# Minibinder mutations against ribosomal RNA small subunit methyltransferase G

The target was ribosomal RNA small subunit methyltransferase G from Thermus thermophilus.

Target sequence: MFHGKHPGGLSERGRALLLEGGKALGLDLKPHLEAFSRLYALLQEASGKVNLTALRGEEEVVVKHFLDSLTLLRLPLWQGPLRVLDLGTGAGFPGLPLKIVRPELELVLVDATRKKVAFVERAIEVLGLKGARALWGRAEVLAREAGHREAYARAVARAVAPLCVLSELLLPFLEVGGAAVAMKGPRVEEELAPLPPALERLGGRLGEVLALQLPLSGEARHLVVLEKTAPTPPAYPRRPGVPERHPLC

Starting binder sequence: MDYYRVFEKLREVFLASENPDKRELFLNYYDEAEEIKRKYGDSEEAKRKLKKLYEDFVKEFRRLARQ

The two are predicted to dock like this:
């Protein structure tokens, strides 16, 4: 069923790029075009129309936000109404694209910045995403609260933090048997080498490390799976800021 | 933790490293991990040796990376 265009949505070129990139990931994104077009319009509205070259800005959003987020679907981790945490979601990435394509997921999107959370709340409302909510908070605080600690089947982060930092922030949220995915760029060996002993301290272990190329741009990406095998000791996560300043590895 | 499986999971990442010294270092430790597995199987001694081997790998890797 076709919906009318929204002001500031994806152009014909942007729609074509999204579909092409989706096919490269093994996804049929045609049913989701209007949702992505609407998300793009919201991003343009929130940014105050700052892109001087709209076509380059549009292509960057499609490739480096939408398609990059959807690389998560290359992992067989998303079947069923799983409760999923998007930690450090920013403008809703990777969580919103994932929720659009997998509407059965119960998604919680967390960021420490109120303005980003307000945007994500508006996106959830405008897109009509049921079973999604945004929360303002610090990972180190939320992970100690009942209802959040060890309460998620899955967690994801597309943050710039090193894997040792991300692991301390993500694992405490996972139920035993759950998994987190850290989304990383091309150079991961220096972050990966010291990681497995730190994961053991956190009640986890290293899962799959999936190397792939981002559709259309060809940029190298790695999805690093962190598996929860035991409860995380109560000492973790340490107080806000400590994980970043003094990484476990 | 099963550190033999850790070496296996990291193999493709380190083989893809653009730094040949990093690749060679990893492969030398991986070869030793395979020998430990062959000689000691799934024994507790194998687990202890593999953990120590991995810890040594991390130390050497960090030294190499500090160039």
């Amino acid at each position: 069923m076709f919906h009318g265009k929204h002001p500031g949505g994806l152009s014909e070129r942007g729609r074509a790029l999204l579909l092409e990139g989706g096919k490269a990931l093994g996804l049929d994104l045609k049913p989701h075009l209007e949702a992505f077009s609407r998300l793009y319009a919201l991003l343009q509205e929130a940014s105050g129309k700052v892109n001087l070259t709209a076509l380059r800005g549009e292509e960057e959003v499609v490739v480096k936000h939408f398609l990059d987020s959807l690389t998560l679907l290359r992992l067989p981790l998303w079947q069923g109404p799983l409760r999923v945490l998007d930690l450090g979601t920013g403008a809703g990435f990777p969580g919103l694209p994932l929720k659009i394509v997998r509407p059965e997921l119960e998604l919680v999107l967390v960021d420490a910045t109120r303005k980003k959370v307000a945007f994500v709340e508006r996106a959830i409302e405008v897109l009509g995403l049921k079973g999604a909510r945004a929360l303002w908070g610090r990972a180190e605080v939320l992970a100690r609260e009942a209802g959040h600690r060890e309460a998620y089947a899955r967690a994801v982060a597309r943050a710039v933090a090193p894997l040792c930092v991300l692991s301390e922030l993500l694992l405490p949220f996972l139920e035993v048997g759950g998994a987190a995915v850290a989304m990383k760029g091309p150079r991961v060996e220096e972050e990966l080498a010291p990681l497995p002993p730190a994961l053991e301290r956190l009640g986890g272990r290293l899962g799959e490390v999936l190397a792939l190329q981002l559709p259309l741009s060809g940029e190298a990406r790695h999805l690093v799976v962190l598996e929860k095998t035991a409860p995380t000791p109560p000492a973790y996560p340490r107080r806000p800021g400590v994980p970043e300043r003094h990484p476990l590895c | 933790m099963d550190y033999y499986r850790v070496f296996e999971k990291l193999r493709e990442v380190f083989l893809a490293s653009e730094n040949p010294d990093k690749r060679e270092l990893f492969l030398n430790y991986y070869d030793e991990a395979e020998e430990i597995k062959r000689k000691y199987g799934d024994s507790e001694e194998a687990k202890r040796k593999l953990k120590k081997l991995y810890e040594d790998f991390v130390k050497e890797f960090r030294r190499l990376a500090r160039q």

All structures and outcomes here were predicted by computation, not measured in experiments.

## R5->E

R5->E, in the binder's first helix, ranked slightly better than the starting design and became the incumbent, the base for further mutations. The arginine had made no lasting contact with the target, while the glutamate just grazed the target's R205. Replacing a positive charge with a negative one near that arginine may explain the small gain.

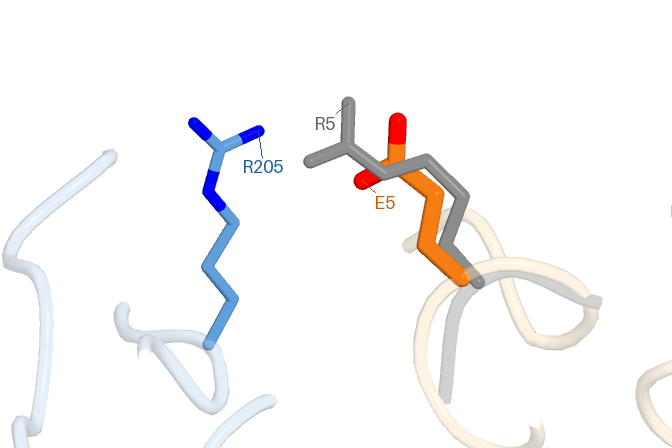
R5->E beside target R205, with the old side chain in gray, the new one in orange and the target in blue. Only one of the repeated predictions is pictured each time, with dashes for its possible hydrogen bonds; the discussion ignores those that don't recur across predictions.

## F61->Q

With F61->Q in the third helix, the design ranked slightly worse, so F61 stayed. The ring had rested against the target's E189, E190 and A193, and glutamine no longer reached E189. The binder's K22 gained a salt bridge to E189, but its K51 lost one to target E200. Glutamine seemed only a partial substitute for the broad aromatic surface.

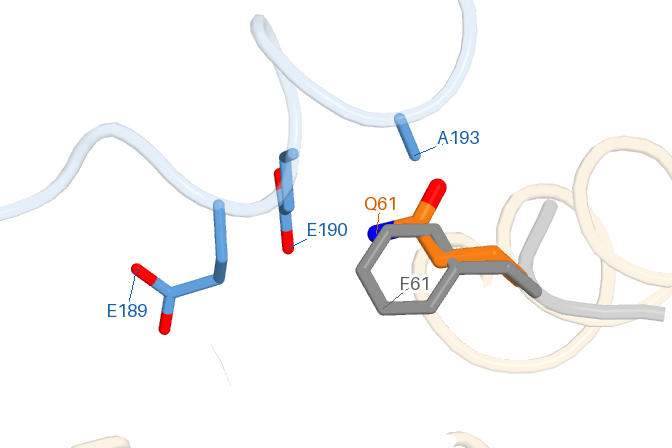
F61->Q with target residues E189, E190 and A193.

## F14->R and S17->Y

Pairing F14->R in the first helix with S17->Y in the following loop ranked far worse. In the incumbent, F14 lay against the target's E189 and A193, and S17 hydrogen-bonded to E189. The mutant could not be placed reliably on the target. Disrupting the fit around E189 was a plausible cause, though neither mutation could be blamed individually.

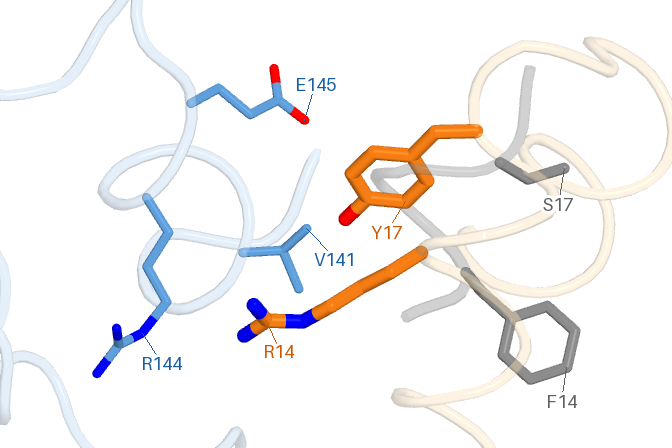
F14->R and S17->Y, with the old binder overlaid on the new pose and target residues V141, R144 and E145 drawn.

## F14->M and Y54->N

The design combining F14->M with Y54->N, in the third helix, ranked worse. Methionine preserved the contacts of F14 with the target's E189 and A193. Y54 had hydrogen-bonded to the backbone of target A193 and pressed against A193, P196 and P197, whereas asparagine only brushed P197. The missing tyrosine therefore looked like the larger cost, although the mutations were not separated.

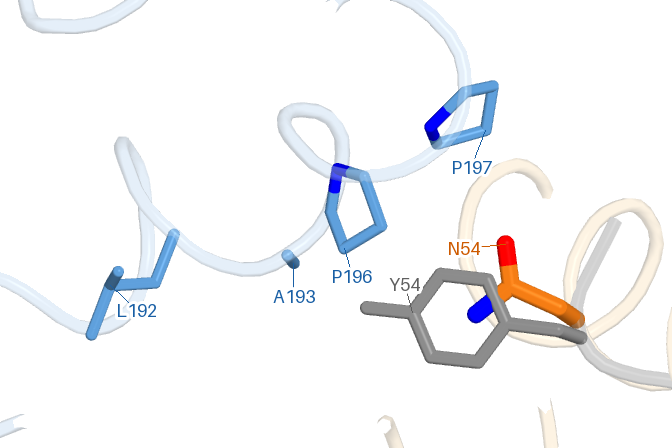
Y54->N with target residues L192, A193, P196 and P197.

## K9->I and E12->R

K9->I and E12->R, both in the first helix, ranked better and were carried forward together. K9 had touched L206 and G207 on a target strand and hydrogen-bonded to the L206 backbone, but it also held a positive charge near the target's R205. Isoleucine kept the packing while giving up both the hydrogen bond and the charge.

Relief from repulsion may have outweighed the lost bond. Binder position 12 had no persistent target contact before or after, but this design could not rule out a contribution from it.

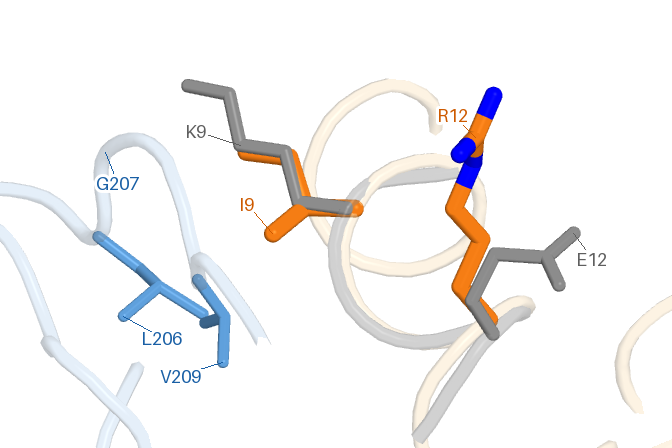
K9->I and E12->R with target residues L206, G207 and V209.

## Y54->S

On its own, Y54->S ranked far worse than the new incumbent. No dependable bound arrangement emerged. Serine retains a hydroxyl group, but is probably too short to reach the target's A193 backbone or cover P196 and P197 as tyrosine did. Together with the asparagine design, this suggested that the site needed a large ring, a common partner for proline.

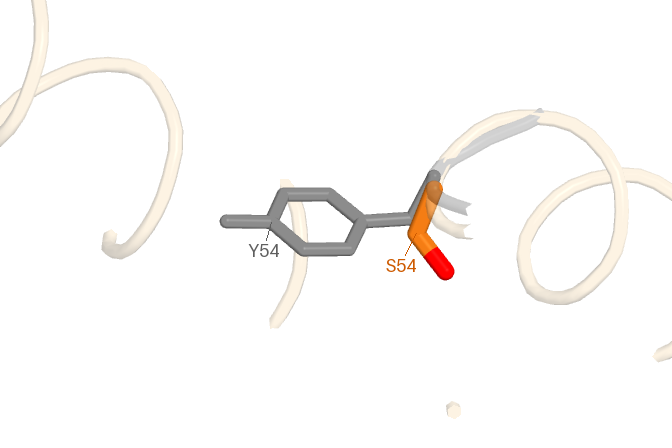
Y54->S, with the old binder overlaid on the new pose and no target residue near enough to draw.

## K22->E and F61->Q

Combining K22->E in the second helix with F61->Q ranked far worse. The binder's placement was too uncertain to read contacts from. In the incumbent, K22 formed a salt bridge with the target's E190, and F61 covered the same acidic patch. Since F61->Q had cost little in an earlier background, suspicion fell mainly on the charge reversal.

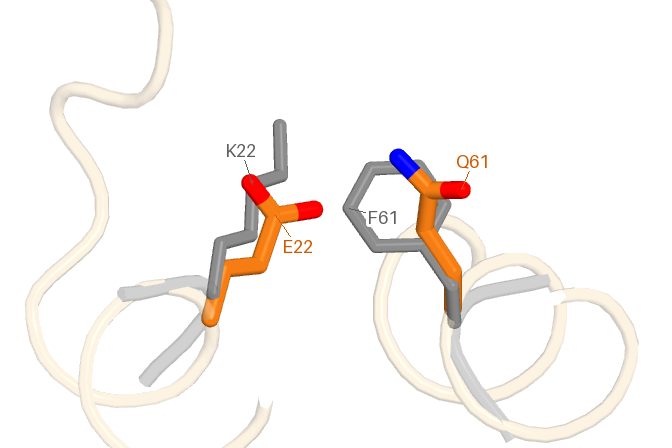
K22->E and F61->Q, with the old binder overlaid on the new pose and no target residue in drawing range.

## V6->W

V6->W, in the first helix, produced a design that ranked far worse. Valine had sat against the target's P196, and tryptophan extended to P197 as well. However, the binder's M1 lost its packing against target P196, L199 and R205, and binder K22 came near the like charge of target R187. The bulky ring apparently extended its own reach at the expense of the surrounding fit.

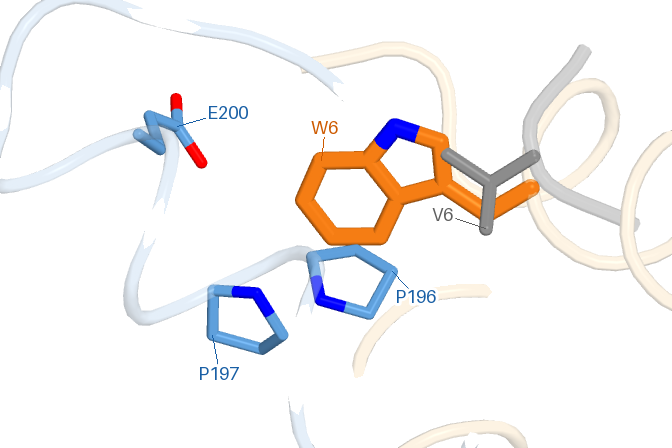
V6->W with target residues P196, P197 and E200.

## K22->E

Made alone, K22->E ranked far worse. The salt bridge to the target's E190 disappeared, and although glutamate found another with target R187, it also sat near the negative E189. The binder additionally lost the hydrogen bond from S17 to E189 and the salt bridge from K51 to E200. A positive charge seemed much better suited to this acidic stretch of target helix.

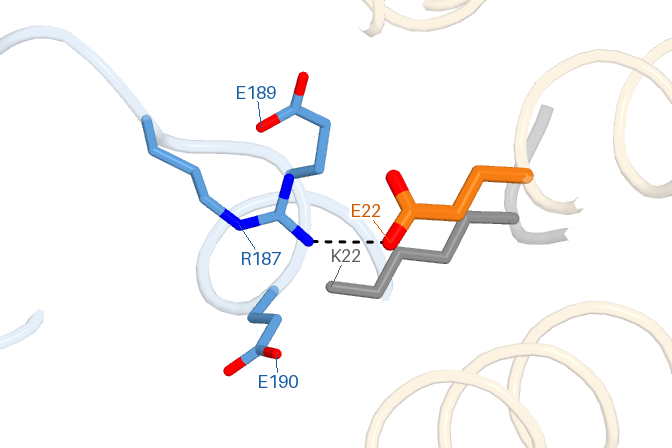
K22->E with target residues R187, E189 and E190.

## I9->L

I9->L ranked about level with the incumbent, which kept its isoleucine. Leucine lay against the same target residues, L206 and G207. Other contacts shifted, including a new hydrogen bond from binder R12 to the backbone of target V209, without a net benefit. Either hydrophobic side chain appeared to suit the strand.

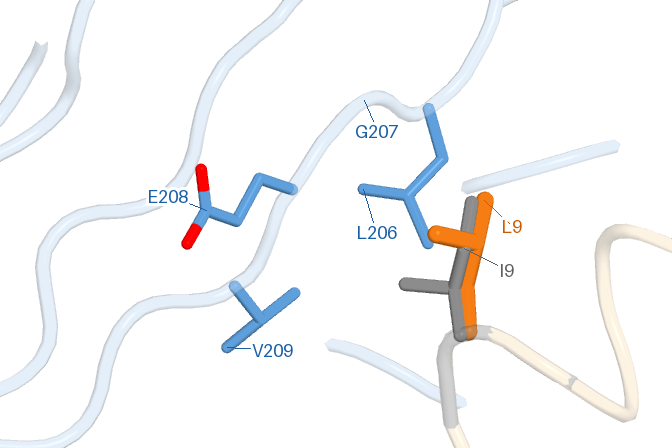
I9->L with target residues L206, G207, E208 and V209.

## I9->K and D31->E

When I9->K was paired with D31->E in the second helix, the design ranked worse. Lysine regained its hydrogen bond to the target's L206 backbone, along with its proximity to the positive R205. Binder position 31 made no regular target contact in either form. This supported the idea that lysine's charge cost more than its hydrogen bond returned, though it was again not tested alone.

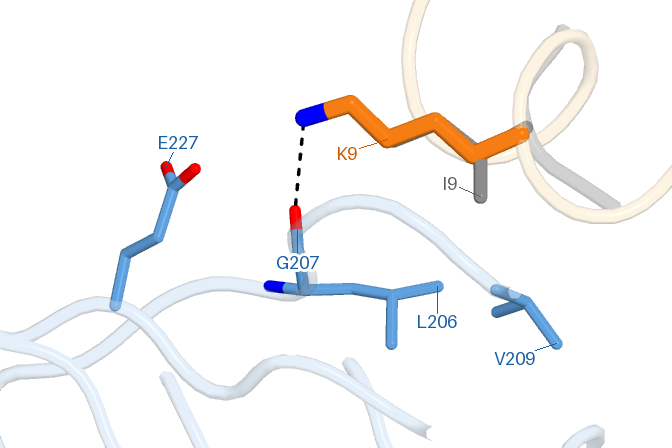
I9->K with target residues L206, G207, V209 and E227.

## I9->S

The I9->S design ranked far worse. Serine still touched the target's L206 but not G207, and the binder's Y54 and F57 both lost their packing against target A193. Avoiding a positive charge was evidently not enough. Position 9 also seemed to need nonpolar bulk, which isoleucine and leucine supplied and lysine's long chain partly provided.

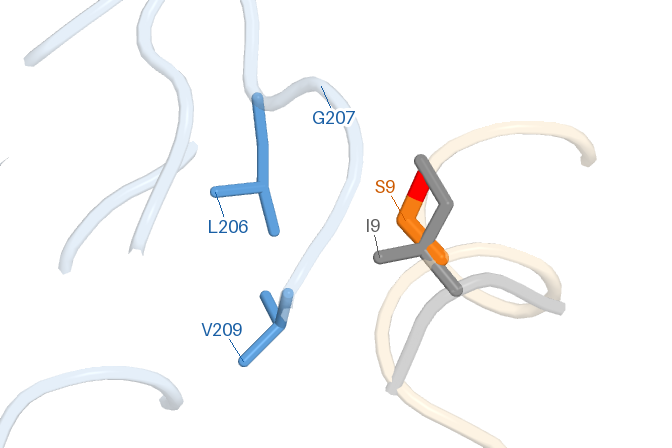
I9->S with target residues L206, G207 and V209.

## R63->K

R63->K, in the third helix, ranked better and joined the incumbent. Both side chains are positively charged, and neither made sustained contact with the target. The contacts did not explain the improvement.

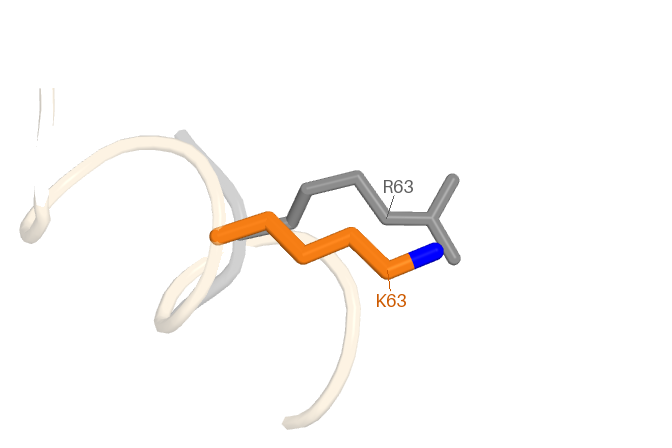
R63->K, with no target residue close enough to draw.

## L15->N and K22->I

Together, L15->N in the first helix and K22->I ranked far worse. The prediction gave no trustworthy placement for the binder. K22 had both leaned against the target's E190 and formed a salt bridge with it, which isoleucine cannot make. That loss fitted the earlier charge reversal. L15 had no stable target contact, but replacing it might have disturbed the binder's own fold.

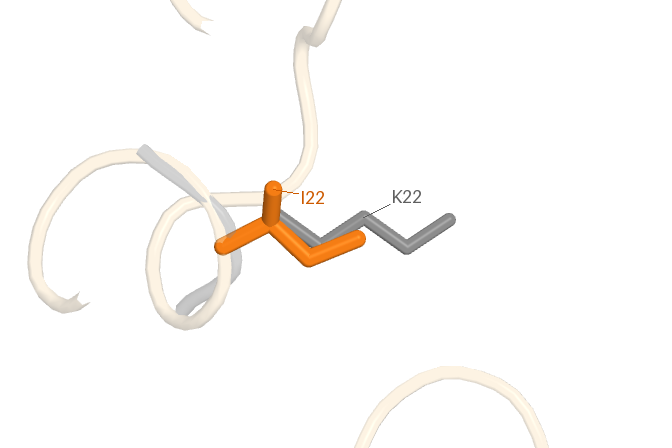
K22->I, with the old binder overlaid on the new pose and no target residue near enough to show.

## R38->K

R38->K, in the second helix, left the ranking essentially unchanged and was not kept. Neither residue engaged the target consistently. Elsewhere, binder Y3 gained contact with target P197 while binder V13 lost contact with target E189, with no apparent net effect.

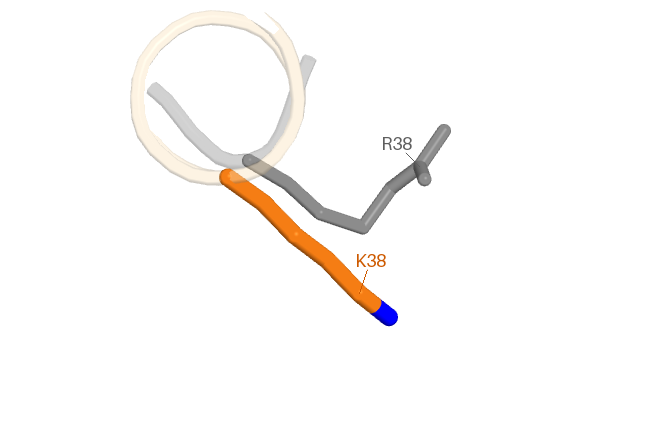
R38->K, with no target residue within drawing range.

## L10->H

With L10->H in the first helix, the design ranked far worse. Leucine had spanned L192 on the target's helix and L206 on its strand. Histidine stayed against L192 and hydrogen-bonded to its backbone, but lost L206. The binder's M1 also lost its contact with target L199 and its backbone hydrogen bond to E200. A polar ring was probably a poor match for this greasy spot, even with a new hydrogen bond.

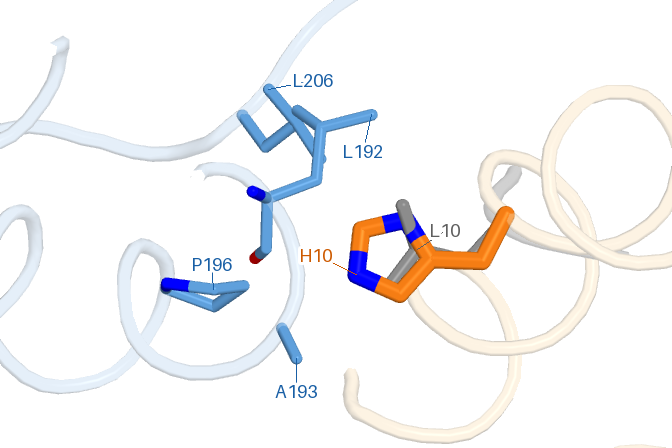
L10->H with target residues L192, A193, P196 and L206.

## R5->E, K9->I, E12->R and R63->K together

The best design overall carried R5->E, K9->I, E12->R and R63->K. It ranked far better than the start, and its interface was predicted with confidence.

Final binder sequence: MDYYEVFEILRRVFLASENPDKRELFLNYYDEAEEIKRKYGDSEEAKRKLKKLYEDFVKEFRKLARQ

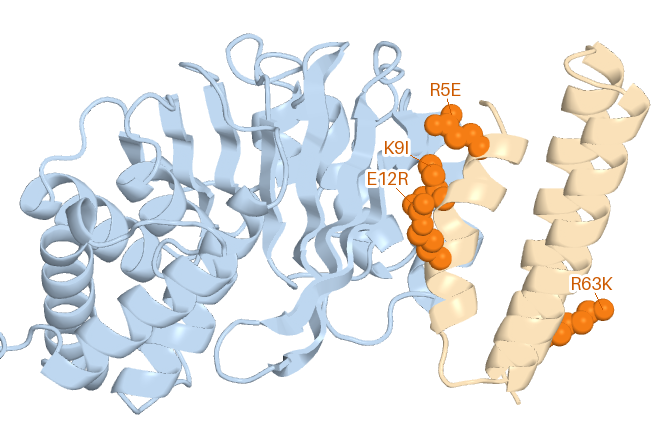
The final complex, with the target in pale blue, the binder in pale orange and the side chains changed by R5->E, K9->I, E12->R and R63->K as orange spheres.

## What this target wants from a binder

The predictions favored a hydrophobic face on the binder's first helix, fitted against the target's helix and strand. That meant isoleucine or leucine at position 9 against target L206 and G207, leucine at 10 between L192 and L206, and a compact valine at 6 against P196. On the binder's third helix, they favored tyrosine at 54, covering target P196 and P197 and bonding to the A193 backbone, with a milder preference for phenylalanine at 61.

Around that core, the predictions favored complementary charges: lysine at binder position 22 for target E190 and, slightly, glutamate at 5 near target R205. The binder's F14 and S17 met target E189, and its M1, Y3 and K51 met E200, although none was mutated alone. Lysine at 63 helped for no evident reason.

The changes to avoid were small side chains at binder positions 9 or 54, a bulky ring at 6, a polar ring at 10, a negative charge at 22 and probably a positive one at 9. An added hydrogen bond or salt bridge did not rescue designs that disturbed the surrounding packing or brought like charges together.